# Nanobody variants at the ArdA interface

The target is the antirestriction protein ArdA from Bacillota.

Target sequence: MRIYIANIGKYNEGELVGAWFTPPVDYDEMTERIGLNDRYEEYAIHDYELPFEIDEYTPIEEVNRLCAIVEDLPEDIQDELSELLCCFSSIEDIRVIKRNPINKVKNG

Starting nanobody, numbered sequentially along the chain: QLQLVESGGGLVQAGGSLRLSCTASGRAIYMGWFRQGPGKEREFVALIDRVGSSTYYADSVKGRFTISRDNAKNTLYLQMNSLKSEDTAVYYCAAVDGSSDYGNLFDYWGKGTRVTVSS

The two are predicted to dock like this:
């Protein structure tokens, strides 16, 4: 799992400045690597390799939280995650199924 | 090695439209269009990220050109409307593989597709 975080201020000036991060993303590391400061405060997610969907302005804290939940799932559930999310409203609902396998939802 | 193949170029009357396509052999964080007119240096046209919501255009094409991508097909598009004779160029697809932390490094380039706008 990884996300590509871009300096959006640089992007809007025609410069591509960004890097790949493996969640949990450390904010101070991100700031240093992609050149965030008082002038360039804003960042956005321009690419990701995740078993779930996010948008470009999803908070880094939320990405970190969701990735931690995924890492606690059994490997076979991780492989089916996109299908399971089709049947549930959140990754947290999938954690309940992990704890109680007999209650696993069979709907497509 | 990421490979890029452009198509859709041709001859068009001023005020007309064309749509360019670029098929990539794999994943890229950024894809963009550049062009090189007769006797000119290659210049930037448009850029899009893989999430697909951040676009950036050269001033000369804003409001006339629209960049988009279909990640399922690894295909980039450029819809060109209200074409002018100044838009006559070889159009190049380009991509960034994401190994660079800084700068505007497009590491991969197509061979180009020719667009000629006649008056």
């Amino acid at each position: 799992m990884r996300i590509y975080i871009a300096n959006i201020g640089k992007y809007n000036e025609g410069e591509l400045v960004g890097a790949w991060f493996t969640p949990p993303v450390d904010y101070d590391e991100m700031t240093e690597r992609i050149g965030l400061n008082d002038r360039y405060e804003e960042y956005a997610i321009h690419d990701y390799e995740l078993p779930f969907e996010i948008d470009e302005y999803t908070p880094i804290e939320e990405v970190n939280r969701l990735c931690a939940i995924v890492e606690d799932l059994p490997e076979d559930i991780q492989d089916e995650l996109s299908e399971l999310l089709c049947c549930f409203s959140s990754i947290e609902d999938i954690r309940v199924i992990k704890r109680n396998p007999i209650n696993k939802v069979k709907n497509g | 090695q990421l490979q890029l193949v452009e198509s859709g170029g041709g001859l068009v009357q001023a005020g007309g439209s064309l749509r360019l396509s670029c098929t990539a052999s794999g994943r890229a964080i950024y894809m963009g269009w550049f062009r090189q007119g007769p006797g000119k240096e290659r210049e930037f046209v448009a850029l899009i990220d893989r999430v697909g919501s951040s676009t950036y255009y050269a001033d000369s094409v804003k409001g006339r050109f629209t960049i988009s991508r279909d990640n399922a097909k690894n295909t980039l598009y450029l819809q060109m409307n209200s074409l002018k004779s100044e838009d006559t160029a070889v159009y190049y697809c380009a991509a960034v593989d994401g190994s660079s932390d800084y700068g505007n490094l497009f590491d991969y380039w197509g061979k180009g597709t020719r667009v000629t706008v006649s008056s």

All structures here are computed rather than measured, and every effect on binding is a prediction drawn from them.

## Binder residues around target His46, Tyr11 and Glu56

The first trial makes the edit Y30F in the starting design, which serves as the initial baseline. Binder Tyr30 lies against target Tyr4, Tyr11, Leu16 and His46, and hydrogen bonds to that histidine. Predicted affinity decreases sharply, and Tyr30 is retained. The variant cannot be placed reliably on the target. Because phenylalanine keeps the ring and lacks only the hydroxyl, the hydrogen bond to target His46 is probably an important anchor.

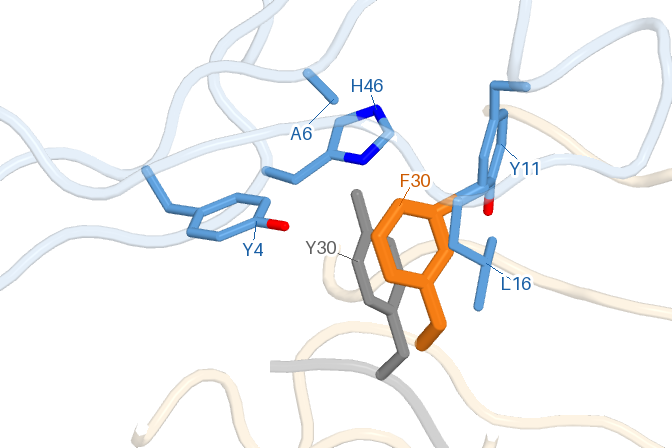
Y30F beside target Tyr4, Tyr11, Leu16 and His46, with the old side chain in gray, the new one in orange and target residues in blue. These views use one predicted model apiece and draw its polar contacts as dashes; the text counts only contacts that most of the models share.

S53K replaces a binder serine that rests against target Glu56 and hydrogen bonds to it. The predicted effect is neutral, so the baseline stands. The lysine only grazes target Asp55 and Glu56. Its charge suits these acids in principle, but the long, flexible side chain forms no salt bridge with either.

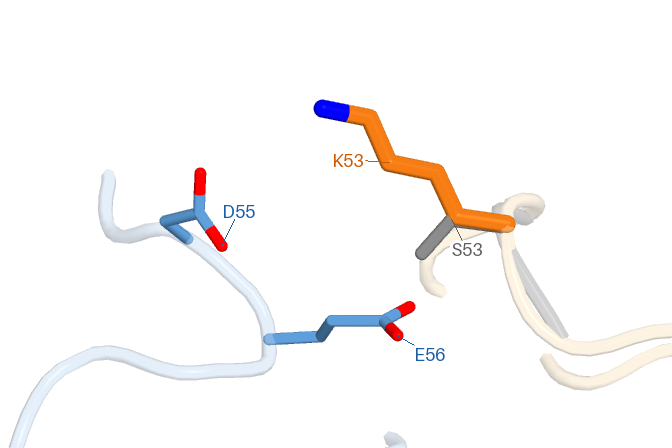
S53K with target Asp55 and Glu56.

S53G+S54Y changes the same serine along with binder Ser54, which contacts target Tyr11 and His46, hydrogen bonds to His46 and Glu56, and bonds to Tyr11 through its backbone. The variant is expected to be a weaker binder and is set aside. Its placement is uncertain. A tyrosine may be too large for the polar niche of Ser54, although this trial does not separate the two edits.

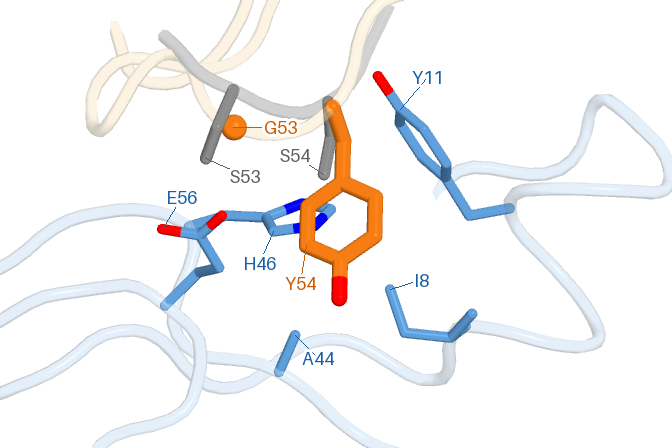
S53G+S54Y with target Ile8, Tyr11, His46 and Glu56.

Y56S removes a binder ring that lies over target Gly14. Predicted affinity is essentially unchanged, and the baseline keeps Tyr56. The serine makes no lasting contact with the target, which suggests that the ring's contact with this loop contributes little in the present baseline.

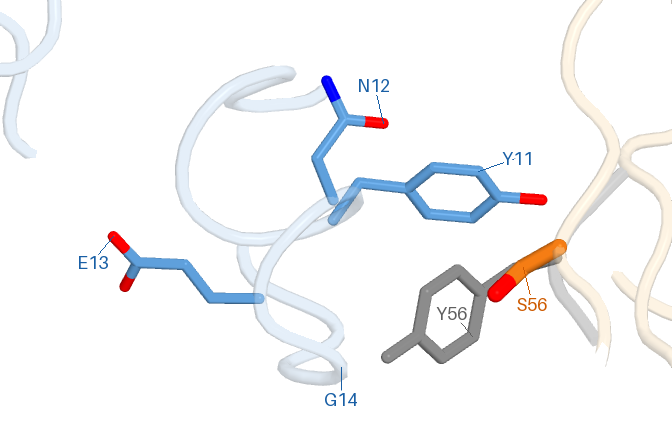
Y56S with target Tyr11, Asn12, Glu13 and Gly14.

Y30I+G98I replaces both the binder tyrosine bonded to target His46 and a glycine that just reaches target Trp20. The predicted effect is strongly negative, and neither edit is kept. No dependable binding geometry emerges. Isoleucine lacks both the ring and the hydroxyl of Tyr30, so the result is consistent with Y30F, but added bulk at position 98 may also contribute.

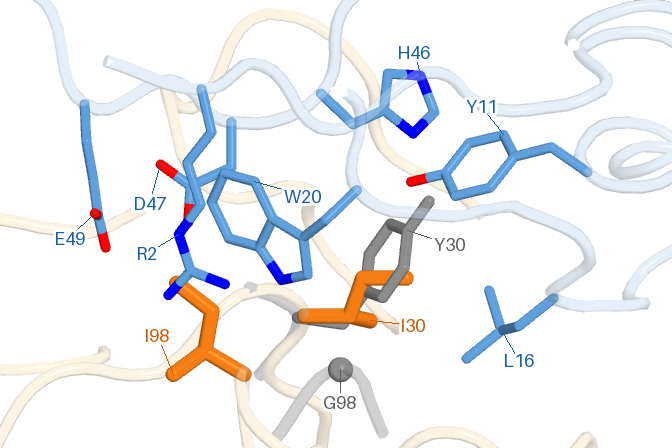
Y30I+G98I overlaid on the baseline pose, with target Tyr11, Leu16, Trp20, His46 and Asp47.

T55V exchanges a hydroxyl for a methyl group at binder Thr55, which has only marginal contact with target Tyr11. The variant is level with the baseline by the score and is not adopted. Valine has no persistent target partner, and the threonine hydroxyl appears dispensable.

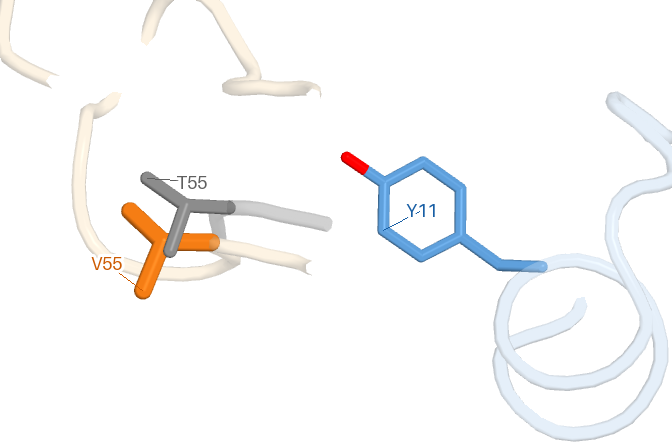
T55V with target Tyr11.

A28G removes the methyl group of binder Ala28, a residue that only brushes target Asp47. Predicted affinity decreases, so alanine stays. The variant has no well-defined bound position, and so faint a contact does not explain the loss. One possibility is that glycine loosens the loop carrying binder Arg27, Ile29 and Tyr30, all of which engage the target.

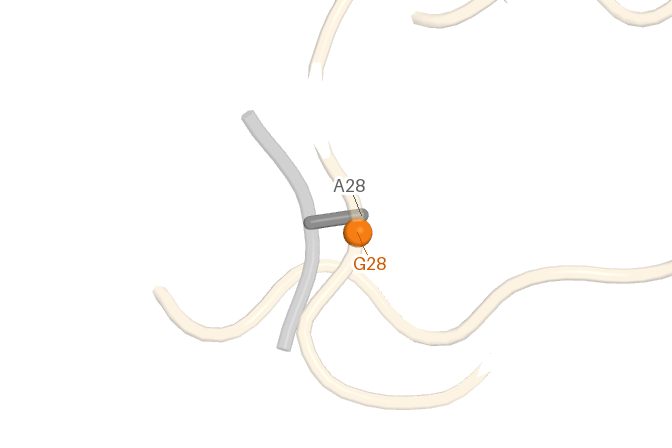
A28G, with no target residue near enough to be drawn.

D49L places a hydrophobic side chain at binder Asp49, which sits against target His46 and near the like charge of target Glu56. The variant is inferior by the score and is dropped. Leucine still contacts His46, while binder Ile29 gains contact with His46 and binder Tyr102 with target Arg33. However, binder Arg50 and Val51 lose their main-chain hydrogen bonds to His46, and binder Ser54 loses its backbone bond to target Tyr11. The bulk of leucine probably displaces this segment, outweighing any relief of charge repulsion.

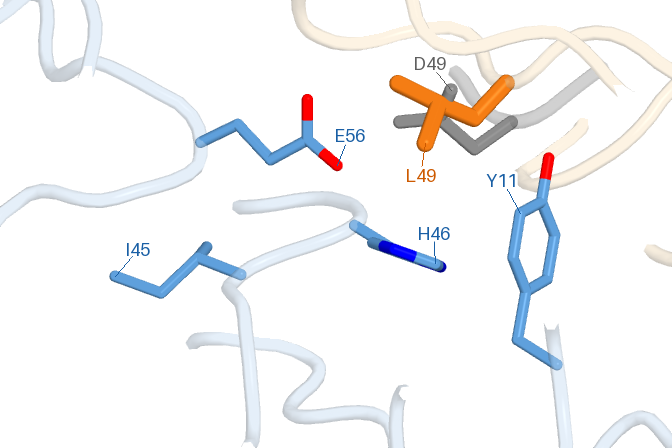
D49L with target Tyr11, Ile45, His46 and Glu56.

## The CDR3 loop near target Arg33

Y102F+G103F alters binder Tyr102, which lightly touches target Arg33, and binder Gly103, which has no stable contact. Predicted affinity stays about the same, and the baseline is unchanged. Phe102 has no consistent partner, whereas Phe103 settles against target Tyr4. The new aromatic contact may be worth little, or the two edits may offset each other.

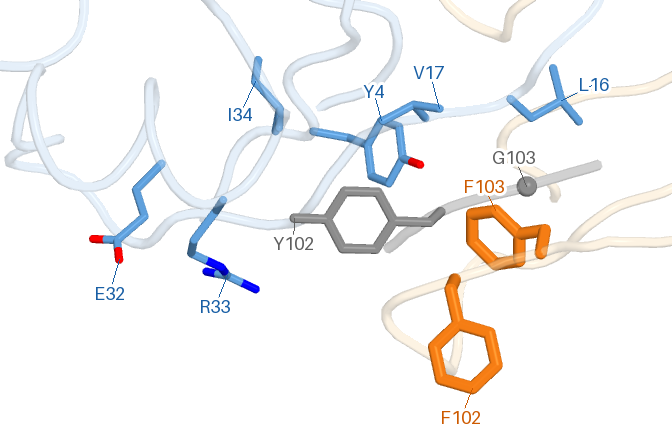
Y102F+G103F with target Tyr4, Leu16, Arg33 and nearby residues.

## The surface around target Tyr11

L47F+S54V enlarges binder Leu47, which lies against target Tyr11 and Leu16, and removes the Ser54 hydroxyl that bonds to target His46 and Glu56. This variant is expected to be a much weaker binder and is not carried forward. The model cannot position it with confidence. Crowding by phenylalanine and the loss of the serine's hydrogen bonds are both plausible causes, and neither is isolated.

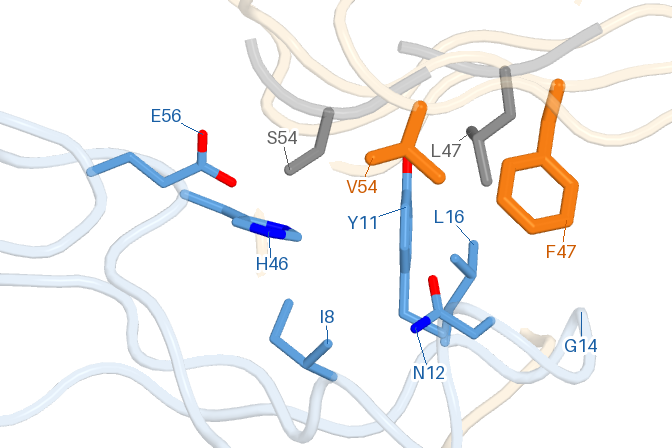
L47F+S54V with target Tyr11, Leu16, His46 and Glu56.

L47D puts a carboxylate in place of the same leucine, next to target Tyr11 and Leu16. Predicted affinity increases greatly, and the variant becomes the baseline. Binder Asp47 gives up the Leu16 contact but remains against Tyr11, now hydrogen bonding to it through both side chain and backbone. Binder Tyr56 also gains a backbone bond to Tyr11. A tyrosine offers a polar hydroxyl as well as a ring, and this one seems better served by hydrogen-bond partners than by hydrophobic contact alone.

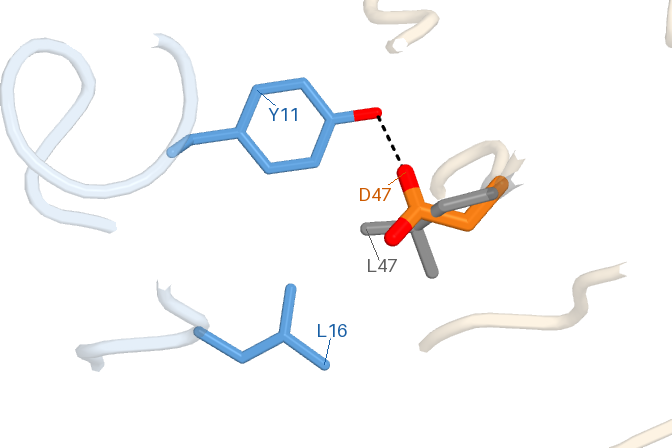
L47D with target Tyr11 and Leu16.

On the baseline containing L47D, T55F introduces a ring where binder Thr55 skims target Tyr11. There is no appreciable predicted effect, and threonine is retained. Phe55 hydrogen bonds to Tyr11 through its backbone, and binder Asp49 is no longer close to target Glu56. These shifts bring no net benefit, and the ring itself appears to find nothing to engage.

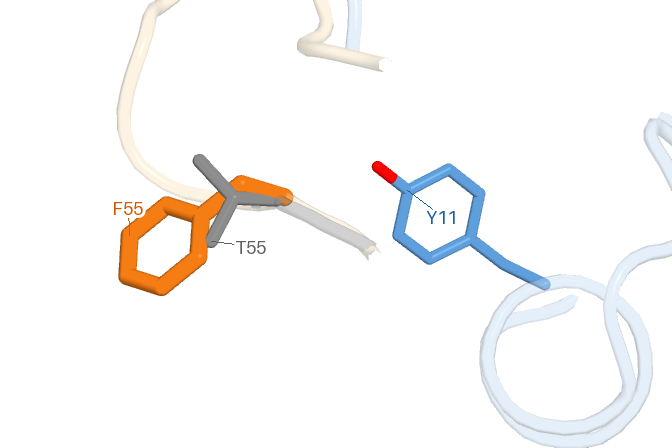
T55F with target Tyr11.

## The face bearing target Tyr4, Leu16 and Trp20

I29T+D101T changes binder Ile29, which nestles against target Tyr4, Trp20 and Asp47, and binder Asp101, which forms a salt bridge with target Arg33 in this baseline. The variant is far inferior by the score, and both edits are discarded. No reliable complex is obtained. Threonine offers the aromatic patch less hydrophobic surface than isoleucine and cannot replace the charge of aspartate, so either edit could be responsible.

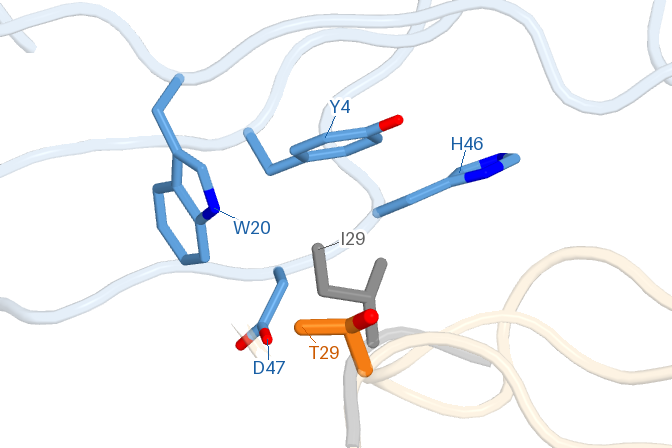
I29T overlaid on the baseline pose, with target Tyr4, Trp20, His46 and Asp47.

V96M lengthens binder Val96, which makes only glancing contact with target Leu16. Predicted affinity decreases steeply, and valine stays. The bound arrangement becomes uncertain, and the original contact is too slight to account for this. Methionine may disturb the base of the CDR3 loop or crowd the interface where a compact, branched residue fits.

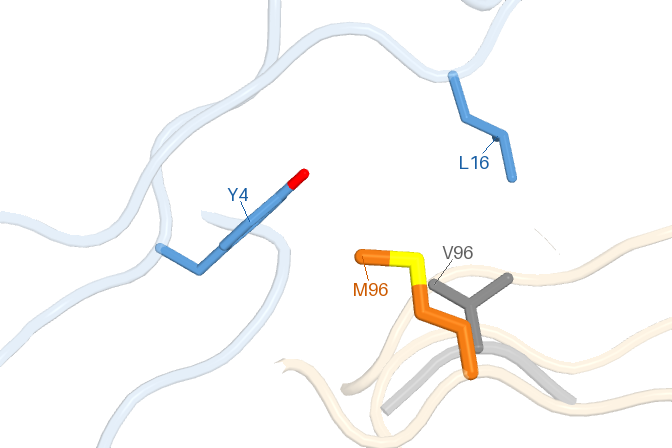
V96M overlaid on the baseline pose, with target Tyr4 and Leu16.

## The target His46 strand and its surroundings

D49S shortens and neutralizes binder Asp49, which still lies against target His46 and close to target Glu56. The predicted effect is positive, and D49S joins L47D in the baseline. Serine keeps the His46 contact. Binder Ile29 now reaches His46, binder Val51 reaches target Asp47, and the backbone of binder Tyr102 bonds to target Tyr4. In exchange, binder Ser53 no longer rests against Glu56, and binder Asn104 loses a hydrogen bond to Tyr4. Taken with D49L, this suggests that removing the negative charge helps provided the replacement is small.

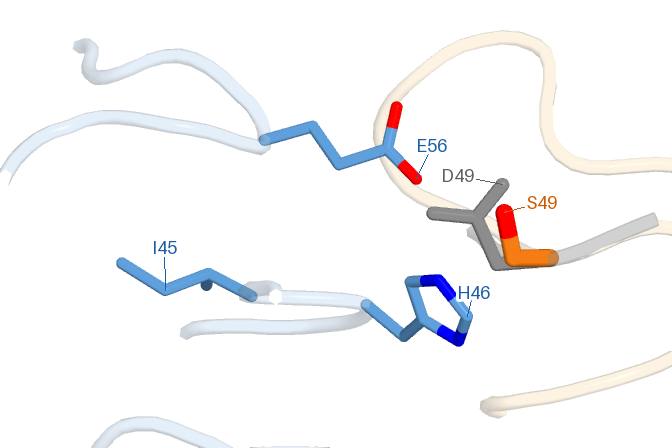
D49S with target Ile45, His46 and Glu56.

T55S trims binder Thr55, whose backbone hydrogen bonds to target Tyr11 in the current baseline. The variant is expected to bind about equally well and is not adopted. Serine makes the same bond. A contact through the main chain would explain why valine, phenylalanine and serine all make little difference here.

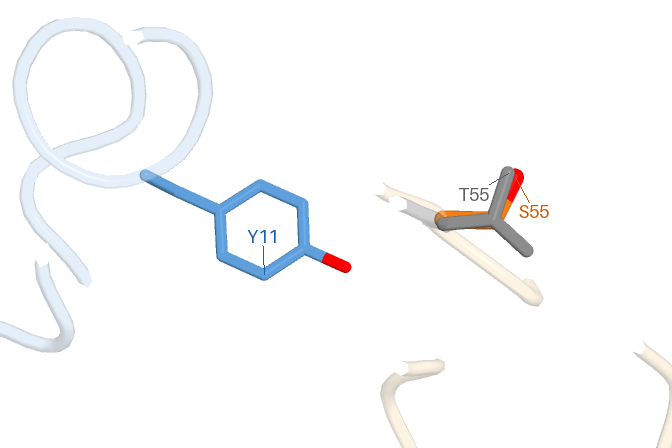
T55S with target Tyr11.

S49A+L105E removes the hydroxyl of binder Ser49, beside target His46, and puts a charge at binder Leu105, which has no sustained target contact. The variant is superior by the score, and both edits enter the baseline. Ala49 retains the His46 contact, Glu105 finds no regular partner, and binder Ser53 gains a backbone hydrogen bond to target Glu56. Alanine fits the apparent preference for a small, neutral residue at position 49, but an indirect effect of Glu105 is also possible, so the gain belongs to the pair.

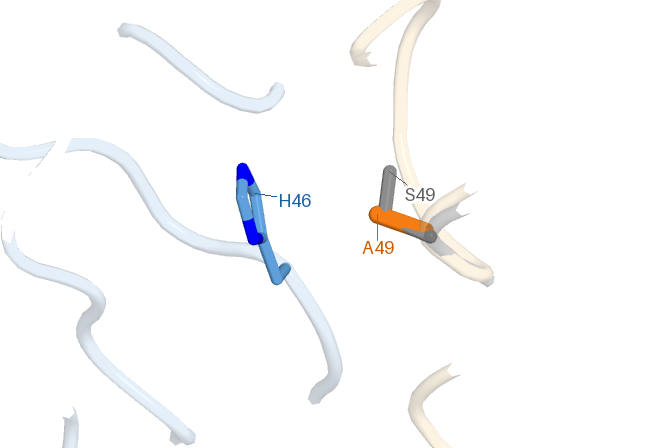
S49A with target His46.

Y30G deletes the side chain of binder Tyr30, which still spans target Tyr4, Tyr11, Leu16 and His46 and bonds to the histidine. The predicted effect is large and negative, so the baseline holds. The variant lacks a trustworthy bound position. Glycine presumably leaves a gap in the middle of the interface, and like phenylalanine and isoleucine it has no hydroxyl to offer His46.

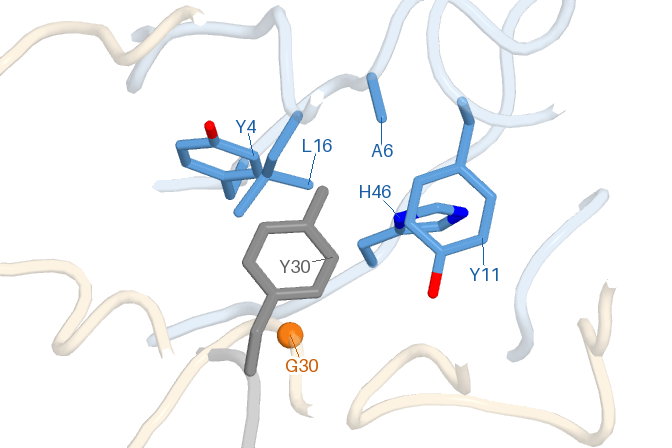
Y30G with target Tyr4, Tyr11, Leu16 and His46.

S53G, now on its own, alters the binder serine whose backbone bonds to target Glu56. Predicted affinity barely moves, and Ser53 is kept. Glycine makes no lasting contact, and binder Ser54 loses its hydrogen bond and packing with target His46, apparently at little cost. This points to S54Y as the likelier cause of the decrease with S53G+S54Y, although the baselines differ.

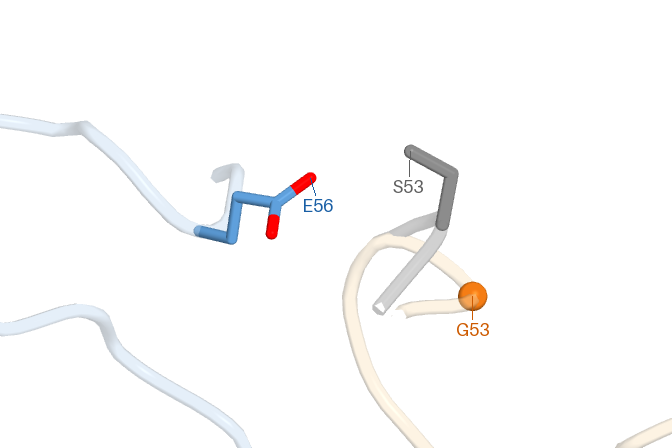
S53G with target Glu56.

## What the predictions favor against ArdA

The best design carries L47D+D49A+L105E relative to the start and is expected to be a much stronger binder, with a confidently modeled interface.

Its sequence is: QLQLVESGGGLVQAGGSLRLSCTASGRAIYMGWFRQGPGKEREFVADIARVGSSTYYADSVKGRFTISRDNAKNTLYLQMNSLKSEDTAVYYCAAVDGSSDYGNEFDYWGKGTRVTVSS

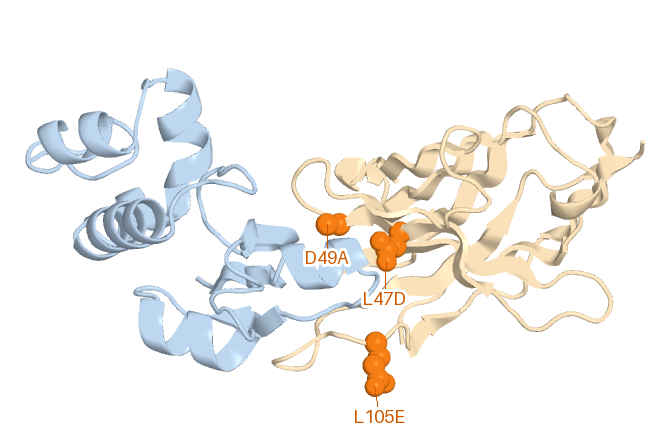
The whole final complex, with the target in pale blue, the binder in pale orange and side chains that differ from the start as orange spheres.

The predictions favor an interface organized around target His46 and Tyr11. Binder position 30 calls for tyrosine, whose ring lies among target Tyr4, Tyr11 and Leu16 while its hydroxyl bonds to His46. At binder position 47, an aspartate that hydrogen bonds to Tyr11 is strongly preferred over leucine. Position 49 is best small and uncharged, as serine or alanine, probably because this avoids repulsion from target Glu56 and lets binder Arg50 and Val51 pair with the backbone of His46.

Around this center, binder Arg27 and Arg50 form salt bridges with target Asp47, although neither arginine is varied. Binder Ile29 covers target Tyr4 and Trp20, and binder Ser54 bonds to His46 and Glu56. Paired edits tentatively support keeping the former hydrophobic and the latter small and polar. The CDR3 loop adds backbone bonds to target Tyr4 and Trp20 and contacts with Leu16.

Binder positions 53, 55, 56, 102 and 103 tolerate substitution, with no predicted gain. The predictions argue against removing the Tyr30 hydroxyl, placing an acidic or bulky residue at position 49, introducing glycine at 28 or methionine at 96, and, less certainly, enlarging Ser54.